# Side-chain swaps in a minibinder against anthranilate synthase component 2

The target was anthranilate synthase component 2.

Target sequence: MKPDRIMISPGPGYPKDAGVSCDVIREFAGQIPIAGVCLGHQCMFEVFGGKVDHAGEIVHGKASVMVHDGKGLFKGMAPEFKAIRYHSLVGLPETLPDALEVTATVKGTNMIMGVRHKQHKVEGWQFHPESILTEDGLKLIQNFLDM

Starting binder sequence: RDESRRIRLLTIHQDGGRRVTLTVTHRDGRVRTFVMERPPPNALAILRRLLRFVRSGGERPAEFREVPQ

Here is the predicted structure of the unmutated complex.
């Protein structure tokens, strides 16, 4: 019996260091809705053909203002919100695969903070919606559980 | 047949390619946690064990050990 939803949690290192995470995305994309947080988001980026590499900074618990597309799981969220970040790696914008679209960025930059698969119910966030320091983060997670 | 025991959310965490942790939230709100302390190095082998876990609805842990709350 399949779960209703799958979530890939944060973790250290590159997608290749994330053990089974990439294989779970490959196996279940198109069958079960999948969300990925931080490393889980990065795994999605690479599974569909992008490249994850150094962001050019190291972020340890920094809140940044996100802007988003107001679609899908972002429906009904404020157009800008603060989100907490813990990462040195990011999906490189110039390698965005055709299967994915950008859903969120750090305000005033092209740094990718969220992606959505154009066809399957697969979405990811570089920021940490599970943190109490992320504005409306639990709403985003609840929207995923309710989709 | 018992819809309340179906898995609503399966959260997968693997710490640096080491232990695999599954957090299972059932439709009735019950939360259970399972671990594989020493997974095989081959991700496909882990996936096969995860598929067995999923097919059983979390009722046959395979090589995942349920941990207490």

Every structure described here, and every gain, loss or lack of change in binding, was estimated by computation rather than measured.

## Step 1: Arg8His/Ile46Leu/Leu47Phe

The starting binder served as the template, the running best on which swaps were made. Arg8, on its first strand, paired backbones with target Arg5, touched Leu145 and formed a salt bridge with Asp146. On the binder's helix, Ile46 met target Val20, and Leu47 met Val20, Val24 and Glu27.

Computed binding went down. His8 gained hydrogen bonds to target Asp4 and the Leu145 backbone but lost the salt bridge, while Leu46 and Phe47 stayed against Val20. Histidine is shorter than arginine and usually uncharged, which may have mattered, though the swaps were not separated here.

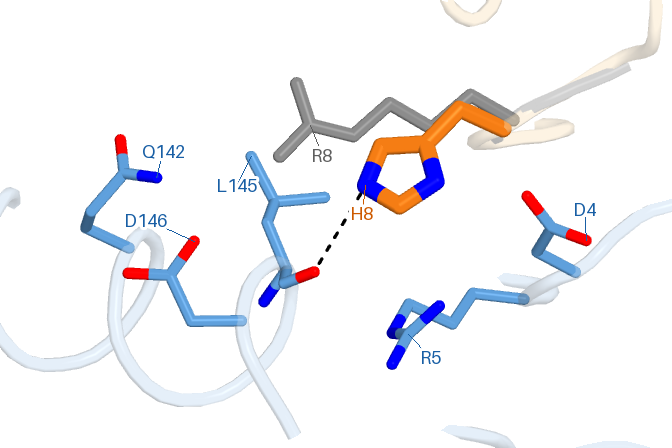
Arg8His near target Asp4, Arg5, Leu145 and Asp146, with the old side chain gray, the new one orange and target residues blue. These views use one predicted model apiece and draw its polar contacts as dashes; the text goes by what most predictions agree on, which may be fewer bonds.

## Step 2: Leu47Phe

Binder Leu47, lying against target Val20, Val24 and Glu27, was now replaced alone.

Predicted binding held about level, and the swap was not kept. The ring reached the same residues plus Asp23, so this helical surface apparently accepted a larger hydrophobe without rewarding it. That made the other swaps likelier causes of the loss in step 1.

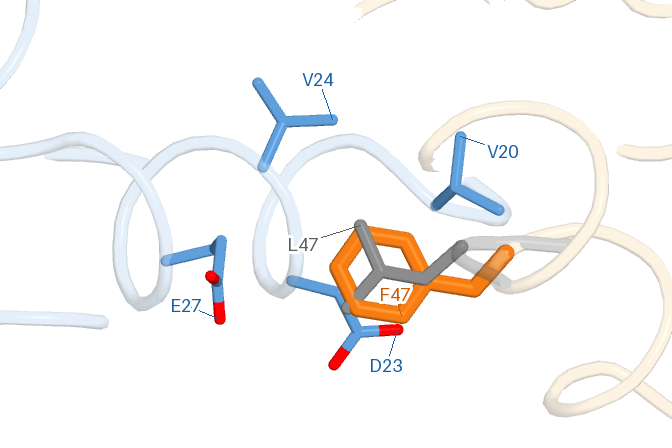
Leu47Phe beside target Val20, Asp23, Val24 and Glu27.

## Step 3: Arg6Leu/Gln14Leu/Ile46Phe

Binder Arg6, in a loop, touched target Met1, and Ile46 touched Val20. Gln14, on the first strand, rested against target Gly19 and hydrogen-bonded to the Val20 backbone.

The modelled interaction got much weaker. Leu6 and Phe46 kept their partners, and Leu14 met target Val20 and Ser21, but its side chain could form no hydrogen bond. Binder Ile12 and His13 also lost bonds to target Ser9. Removing a polar group beside exposed backbone was one plausible cost among several.

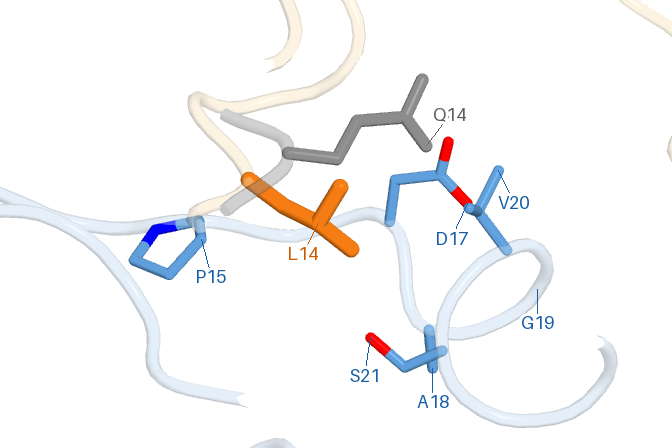
Gln14Leu near target Ala18, Gly19, Val20 and Ser21.

## Step 4: Arg8Gln/Leu9Gly/Leu10Ala

These binder residues ran alongside a target strand. Arg8 bridged to target Asp146, Leu9 touched Arg5, Ile6 and Leu145, and Leu10 touched Pro3 while pairing backbones with Arg5 and Met7.

The combination was predicted to diminish binding greatly. Ala10 preserved the pairing, but Gln8 lost the salt bridge and Gly9 only grazed target Arg5. Stripping side chains from a strand, and adding flexible glycine, probably left it poorly supported.

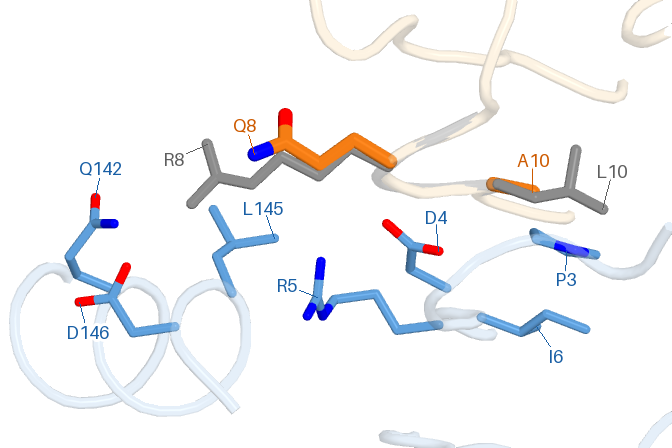
Leu10Ala and Arg8Gln near target Pro3, Arg5, Ile6 and Asp146.

## Step 5: Leu47Pro

Proline replaced the binder's helical Leu47, which covered target Val20, Val24 and Glu27.

This design ranked lower than the template. Pro47 touched only target Asp23, leaving the valines. Proline also lacks the backbone NH that a helix uses for hydrogen bonding, so lost hydrophobic contact and local distortion could both have contributed.

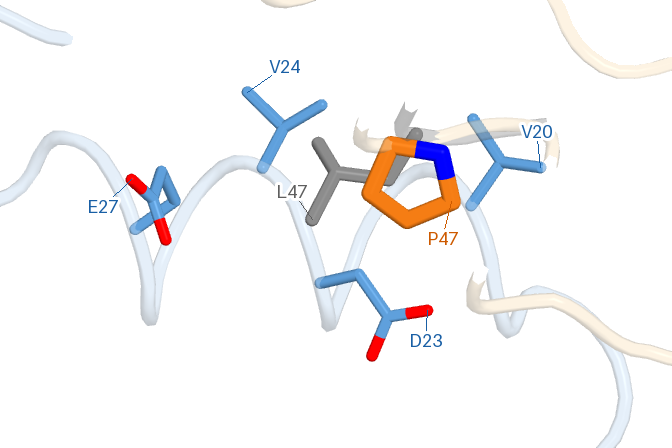
Leu47Pro with target Val20, Asp23, Val24 and Glu27.

## Step 6: Ile7Ala

Binder Ile7, just before the first strand, leaned on target Pro3 and shared a backbone hydrogen bond with Asp4.

Computed binding fell sharply. Ala7 retained both interactions, although binder Thr11 lost target Met7 and Leu47 lost Glu27. The local contacts did not explain so large a drop; isoleucine's bulk may have helped seat the strand.

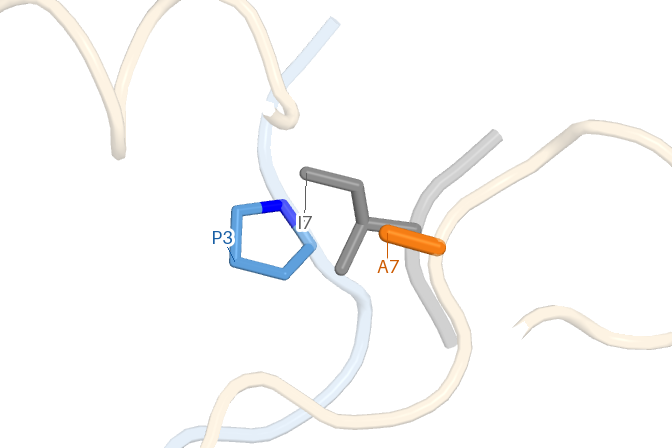
Ile7Ala next to target Pro3.

## Step 7: Arg8Leu/Leu9Met/Leu47Gln

In the template, Arg8 reached target Leu145 and Asp146, Leu9 lay against Arg5, Ile6 and Leu145, and Leu47 met Val20, Val24 and Glu27.

Together the swaps were computed to be unfavorable. Met9 reached target Met7 and Phe144, but Leu8 could not make the salt bridge, and polar Gln47 touched only Asp23. Either loss might have outweighed methionine's added reach.

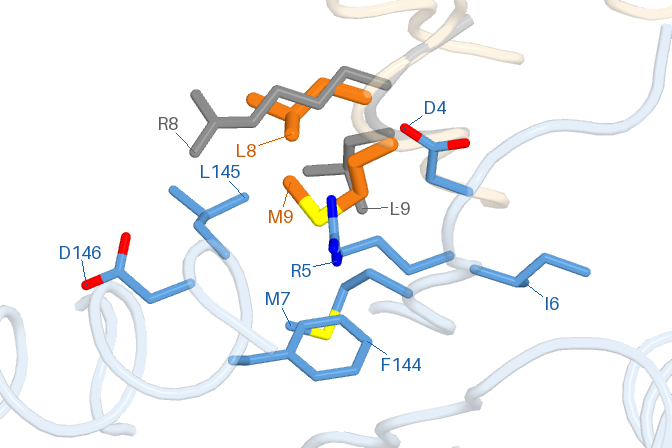
Leu9Met and Arg8Leu near target Arg5, Met7, Phe144, Leu145 and Asp146.

## Step 8: Arg6Phe

The binder's loop residue Arg6 rested against target Met1.

The swap was predicted to diminish binding. Phe6 still touched Met1, while farther away binder Ile12 lost target Ile8 and Gln14 lost its bond to Val20. An aromatic ring seemed to offer nothing extra at this edge, but the contacts gave no direct cause for the decline.

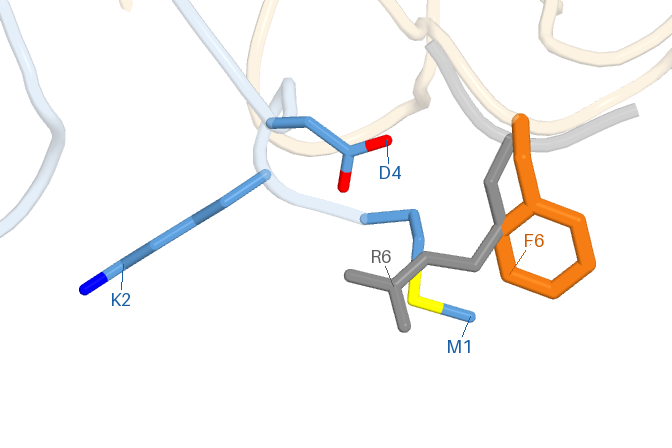
Arg6Phe near target Met1, Lys2 and Asp4.

## Step 9: Ile7Asn

Binder Ile7, with its contact to target Pro3 and backbone bond to Asp4, became a polar residue of similar size.

The design ranked far lower. Asn7 still hydrogen-bonded to target Asp4 but left Pro3, and neighboring binder Arg8 lost its salt bridge. Taken with step 6, this suggested that position 7 needed both bulk and hydrophobic character.

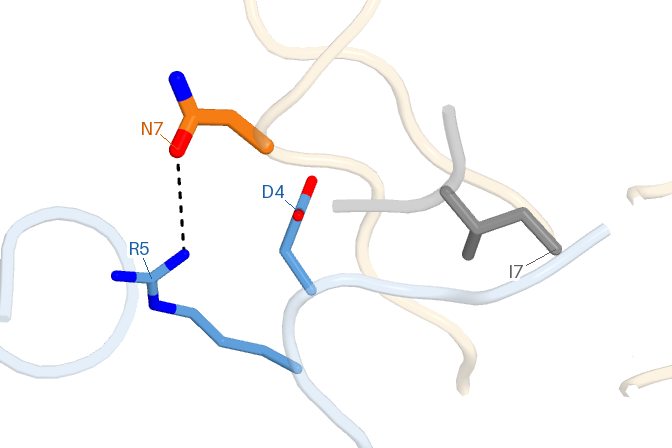
Ile7Asn near target Asp4 and Arg5, with the old binder laid onto the new pose.

## Step 10: Ile7Asn/Leu9Met/Ile12Thr

Binder Ile7 touched target Pro3, and Leu9 touched Arg5, Ile6 and Leu145. Ile12 paired backbones with target Met7 and Ser9, with its side chain against Ile8 and Val24.

Predicted binding dropped steeply. No reliable binding arrangement emerged, so new contacts could not be assigned. Ile7Asn had been very unfavorable alone and might have been enough, leaving the effects of the other swaps unknown.

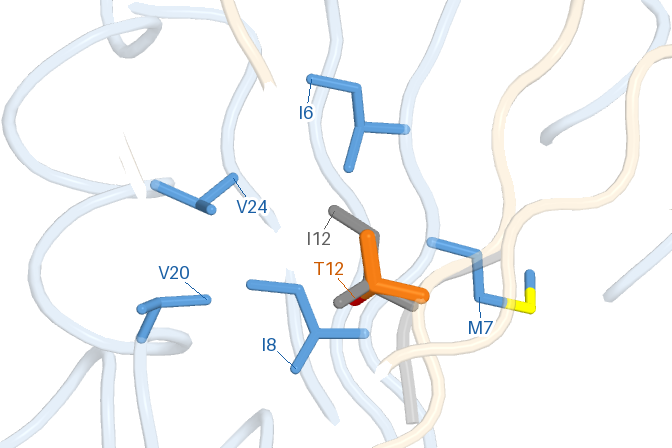
Ile12Thr with target Ile6, Met7, Ile8, Val20 and Val24.

## Step 11: Leu9Arg/Asp15Val/Gly16Pro

Binder Leu9 sat against target Arg5, Ile6 and Leu145. Asp15, at the strand's end, and Gly16, in the following loop, only brushed target Pro12, with Gly16 also near Asp17.

The set was computed to be strongly unfavorable. Arg9 touched target Met7 and Leu145, while Val15 and Pro16 found no consistent partner. Binder His13 and Gln14 lost hydrogen bonds to the target backbone. Proline may have reshaped the loop, or arginine may have been repelled by target Arg5.

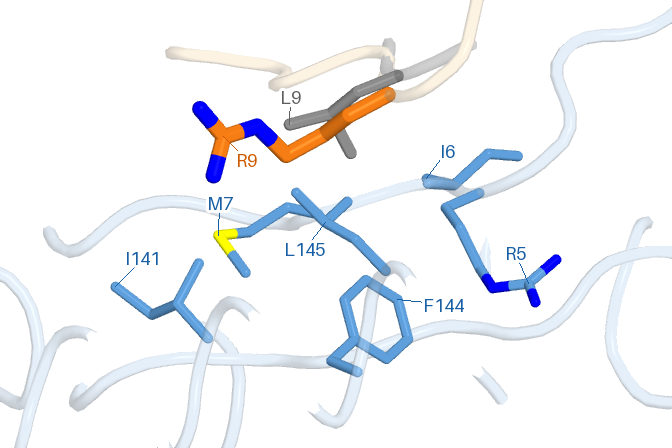
Leu9Arg among target Arg5, Ile6, Met7, Phe144 and Leu145.

## Step 12: Leu9Glu

An acidic residue replaced binder Leu9, the neighbor of target Arg5, Ile6 and Leu145.

The modelled interaction was essentially unchanged, and the template kept leucine. Glu9 lay against target Arg5, Met7 and Leu145. Its methylene groups probably supplied enough contact, and nearby Arg5 may have made the charge tolerable, although no salt bridge appeared.

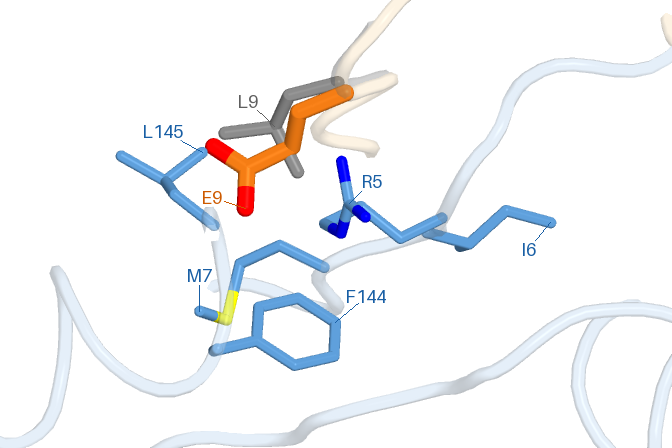
Leu9Glu beside target Arg5, Met7 and Leu145.

## Step 13: Leu10Tyr/Ile12Trp/Val54Tyr

Binder Leu10 touched target Pro3, and Ile12 touched Ile8 and Val24, with both paired to the target's backbone. Val54, on the helix, skimmed the target's first three residues.

Computed binding went far down. Tyr10 and Trp12 added hydrogen bonds to target Asp4 and Ser21, respectively, while Tyr54 made no lasting contact. However, the binder shifted, and its Ile7 lost both Pro3 and Asp4. The large rings probably crowded the interface, so new contacts came at the expense of existing ones.

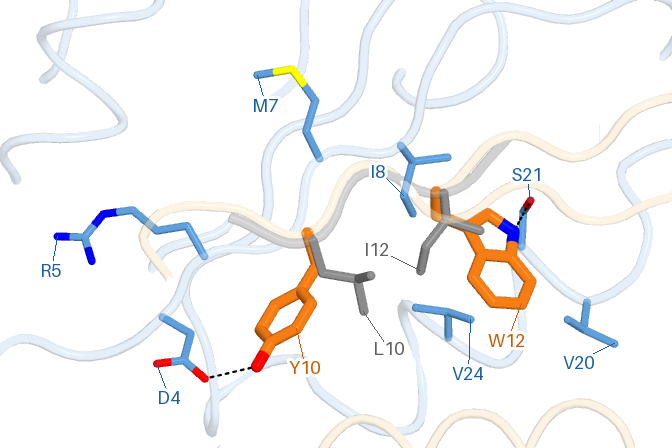
Ile12Trp and Leu10Tyr near target Asp4, Met7, Ile8, Ser21 and Val24.

## Step 14: Thr11Glu/Leu50Met/Arg55Glu

Binder Thr11, on the first strand, touched target Met7. On the helix, Leu50 just reached target Val24, and Arg55 shared a backbone hydrogen bond with Met1.

The trio was predicted to boost binding, and this design became the template. Glu55 lay against target Met1 and hydrogen-bonded to its backbone, whereas Glu11 made only faint contacts and Met50 none that persisted. Binder Leu10 gained target Ile6, and the binder's own Val20 met target Val20, although the salt bridge from Arg8 to target Asp146 disappeared. The gain may have come from the binder resettling, and no single swap could be credited.

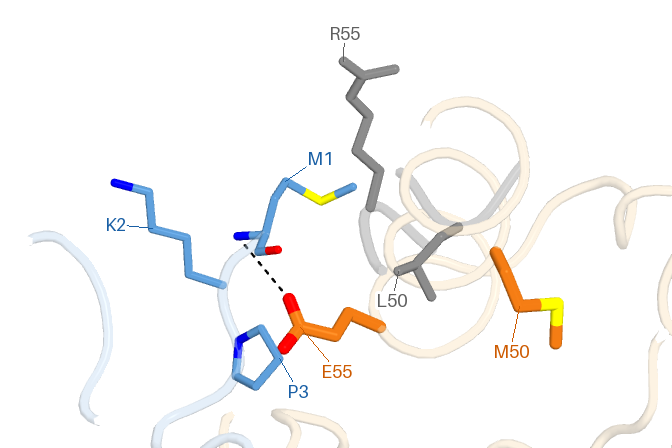
Arg55Glu and Leu50Met with target Met1, Lys2 and Pro3, the old binder laid onto the new pose.

## Step 15: Gln14Glu

In the new template, binder Gln14 rested on target Ala18 and Gly19, where a loop led into a helix.

The modelled interaction got stronger, and Glu14 was carried forward. It hydrogen-bonded to the backbones of target Gly19, Val20 and Ser21, and to the Ser21 side chain. Binder Gly17 also gained a backbone bond to target Asp17, and Ile12 regained one to Ser9. The first turn of a helix exposes NH groups and carries a partial positive charge, which likely suited a carboxylate better than glutamine's neutral amide.

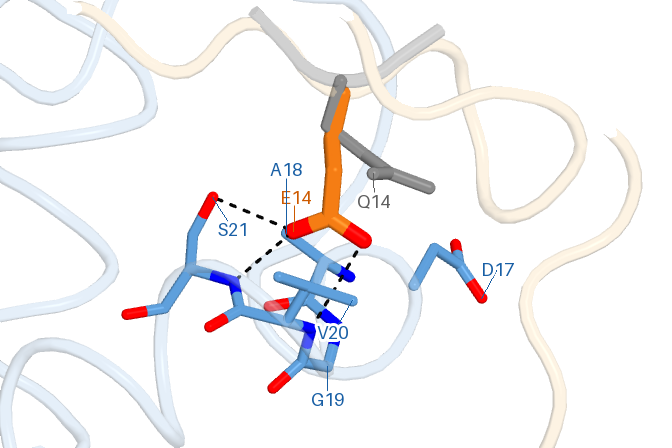
Gln14Glu beside target Ala18, Gly19, Val20 and Ser21.

## Step 16: Leu47Met/Arg48Leu/Ser56Glu

On the binder's helix, Leu47 now only grazed target Val20 and Val24, Arg48 formed a salt bridge with Glu27, and Ser56 brushed Met1.

Against the Glu14 template, this design ranked lower. Met47 touched target Val24, Leu48 touched Phe28, and Glu56 had no stable partner. Trading the salt bridge for hydrophobic contact may have been the cost, but that swap was not tested alone.

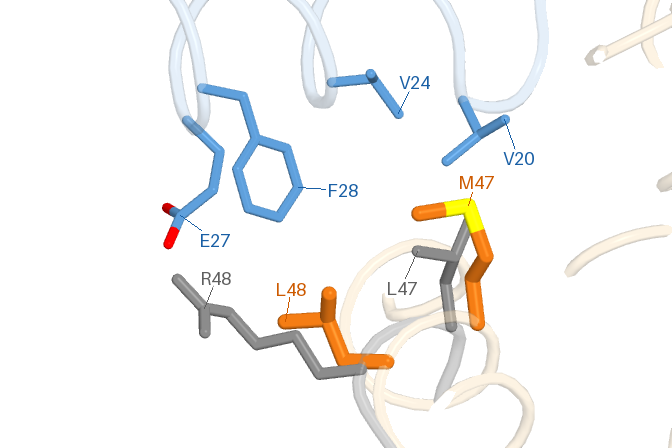
Arg48Leu and Leu47Met near target Val20, Val24, Glu27 and Phe28.

## Step 17: Arg8Gln

By this point, binder Arg8 held the target only through its backbone bond to Arg5.

The swap was computed to be highly unfavorable. Gln8 kept that bond, while binder Leu9 lost target Leu145 and Ile12 lost a bond to Ser9. The Asp146 salt bridge was already absent, so its loss could not be the explanation. Longer-range attraction to acidic target residues, or support for the binder's own strand, remained possibilities.

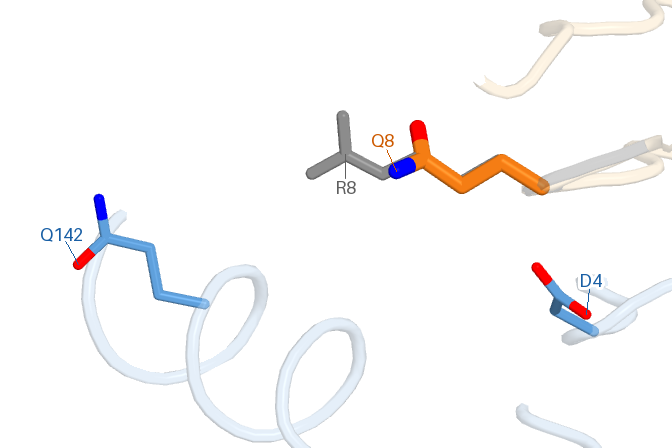
Arg8Gln near target Asp4 and Gln142.

## Step 18: Leu10Phe

Binder Leu10 fitted against target Pro3 and Ile6 and paired backbones with Arg5 and Met7.

Predicted binding went down by a large margin. Phe10 kept the same partners, but binder Ile12 lost target Ile8 and a bond to Ser9. The ring may have been too bulky for the strand to lie close, consistent with the tyrosine in step 13.

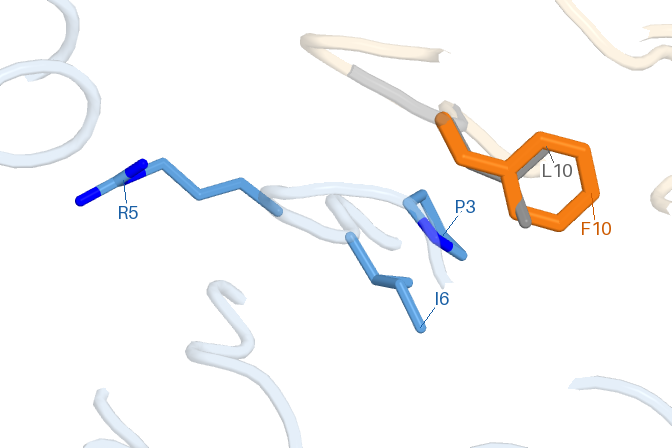
Leu10Phe against target Pro3, Arg5 and Ile6.

## Step 19: Leu51Ile

Binder Leu51, on the helix, touched target Pro3 in this template.

Computed binding stayed about the same, and the swap was not adopted. Ile51 also touched Pro3, suggesting that this spot accepted either branching of an equally sized hydrophobe.

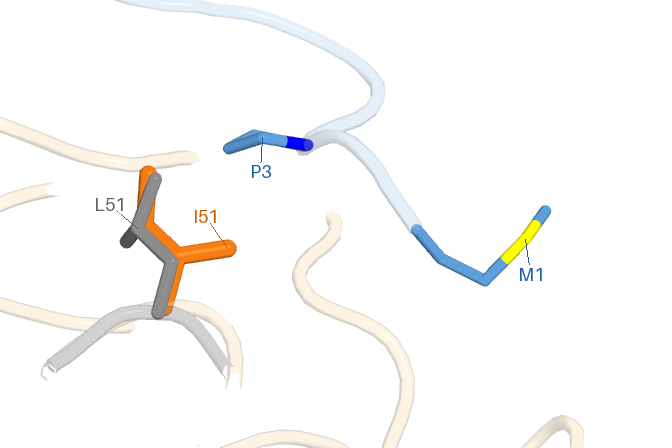
Leu51Ile near target Met1 and Pro3.

## The final design

The best design came from step 15 and carried Thr11Glu/Gln14Glu/Leu50Met/Arg55Glu. It ranked far higher than the starting binder, and its interface was predicted with confidence.

Final binder sequence: RDESRRIRLLEIHEDGGRRVTLTVTHRDGRVRTFVMERPPPNALAILRRMLRFVESGGERPAEFREVPQ

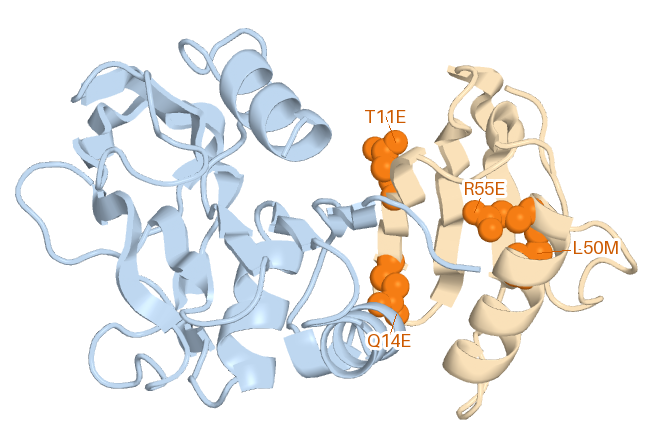
The final complex, with the target pale blue, the binder pale orange and side chains that differ from the start as orange spheres.

## What the target wants from a binder

The predictions favored a binder strand, with the residue just before it, paired backbone to backbone along target Asp4 to Ser9. They favored isoleucine at binder position 7 against target Pro3, arginine at 8, and leucine at 10 against Pro3 and Ile6. Ile12 lay against target Ile8 and Val24, though it was never changed alone. Position 9 accepted either leucine or glutamate. The clearest single gain came from glutamate at 14, accepting hydrogen bonds from target Gly19 to Ser21.

On the binder's helix, the best model placed Leu44 against target Asp23 and Glu27, Arg48 in a salt bridge with Glu27, and Glu55 against Met1. Leucine or phenylalanine served at 47, and leucine or isoleucine at 51. Glu11, Met50 and Glu55 were favored only as a group.

The predictions argued against small or polar residues at binder position 7, replacing Arg8, aromatic rings at 6 or 10, and proline at 47. Several of these swaps preserved their local contacts while others were lost farther along, so the favored side chains appeared to be those that kept the whole strand seated.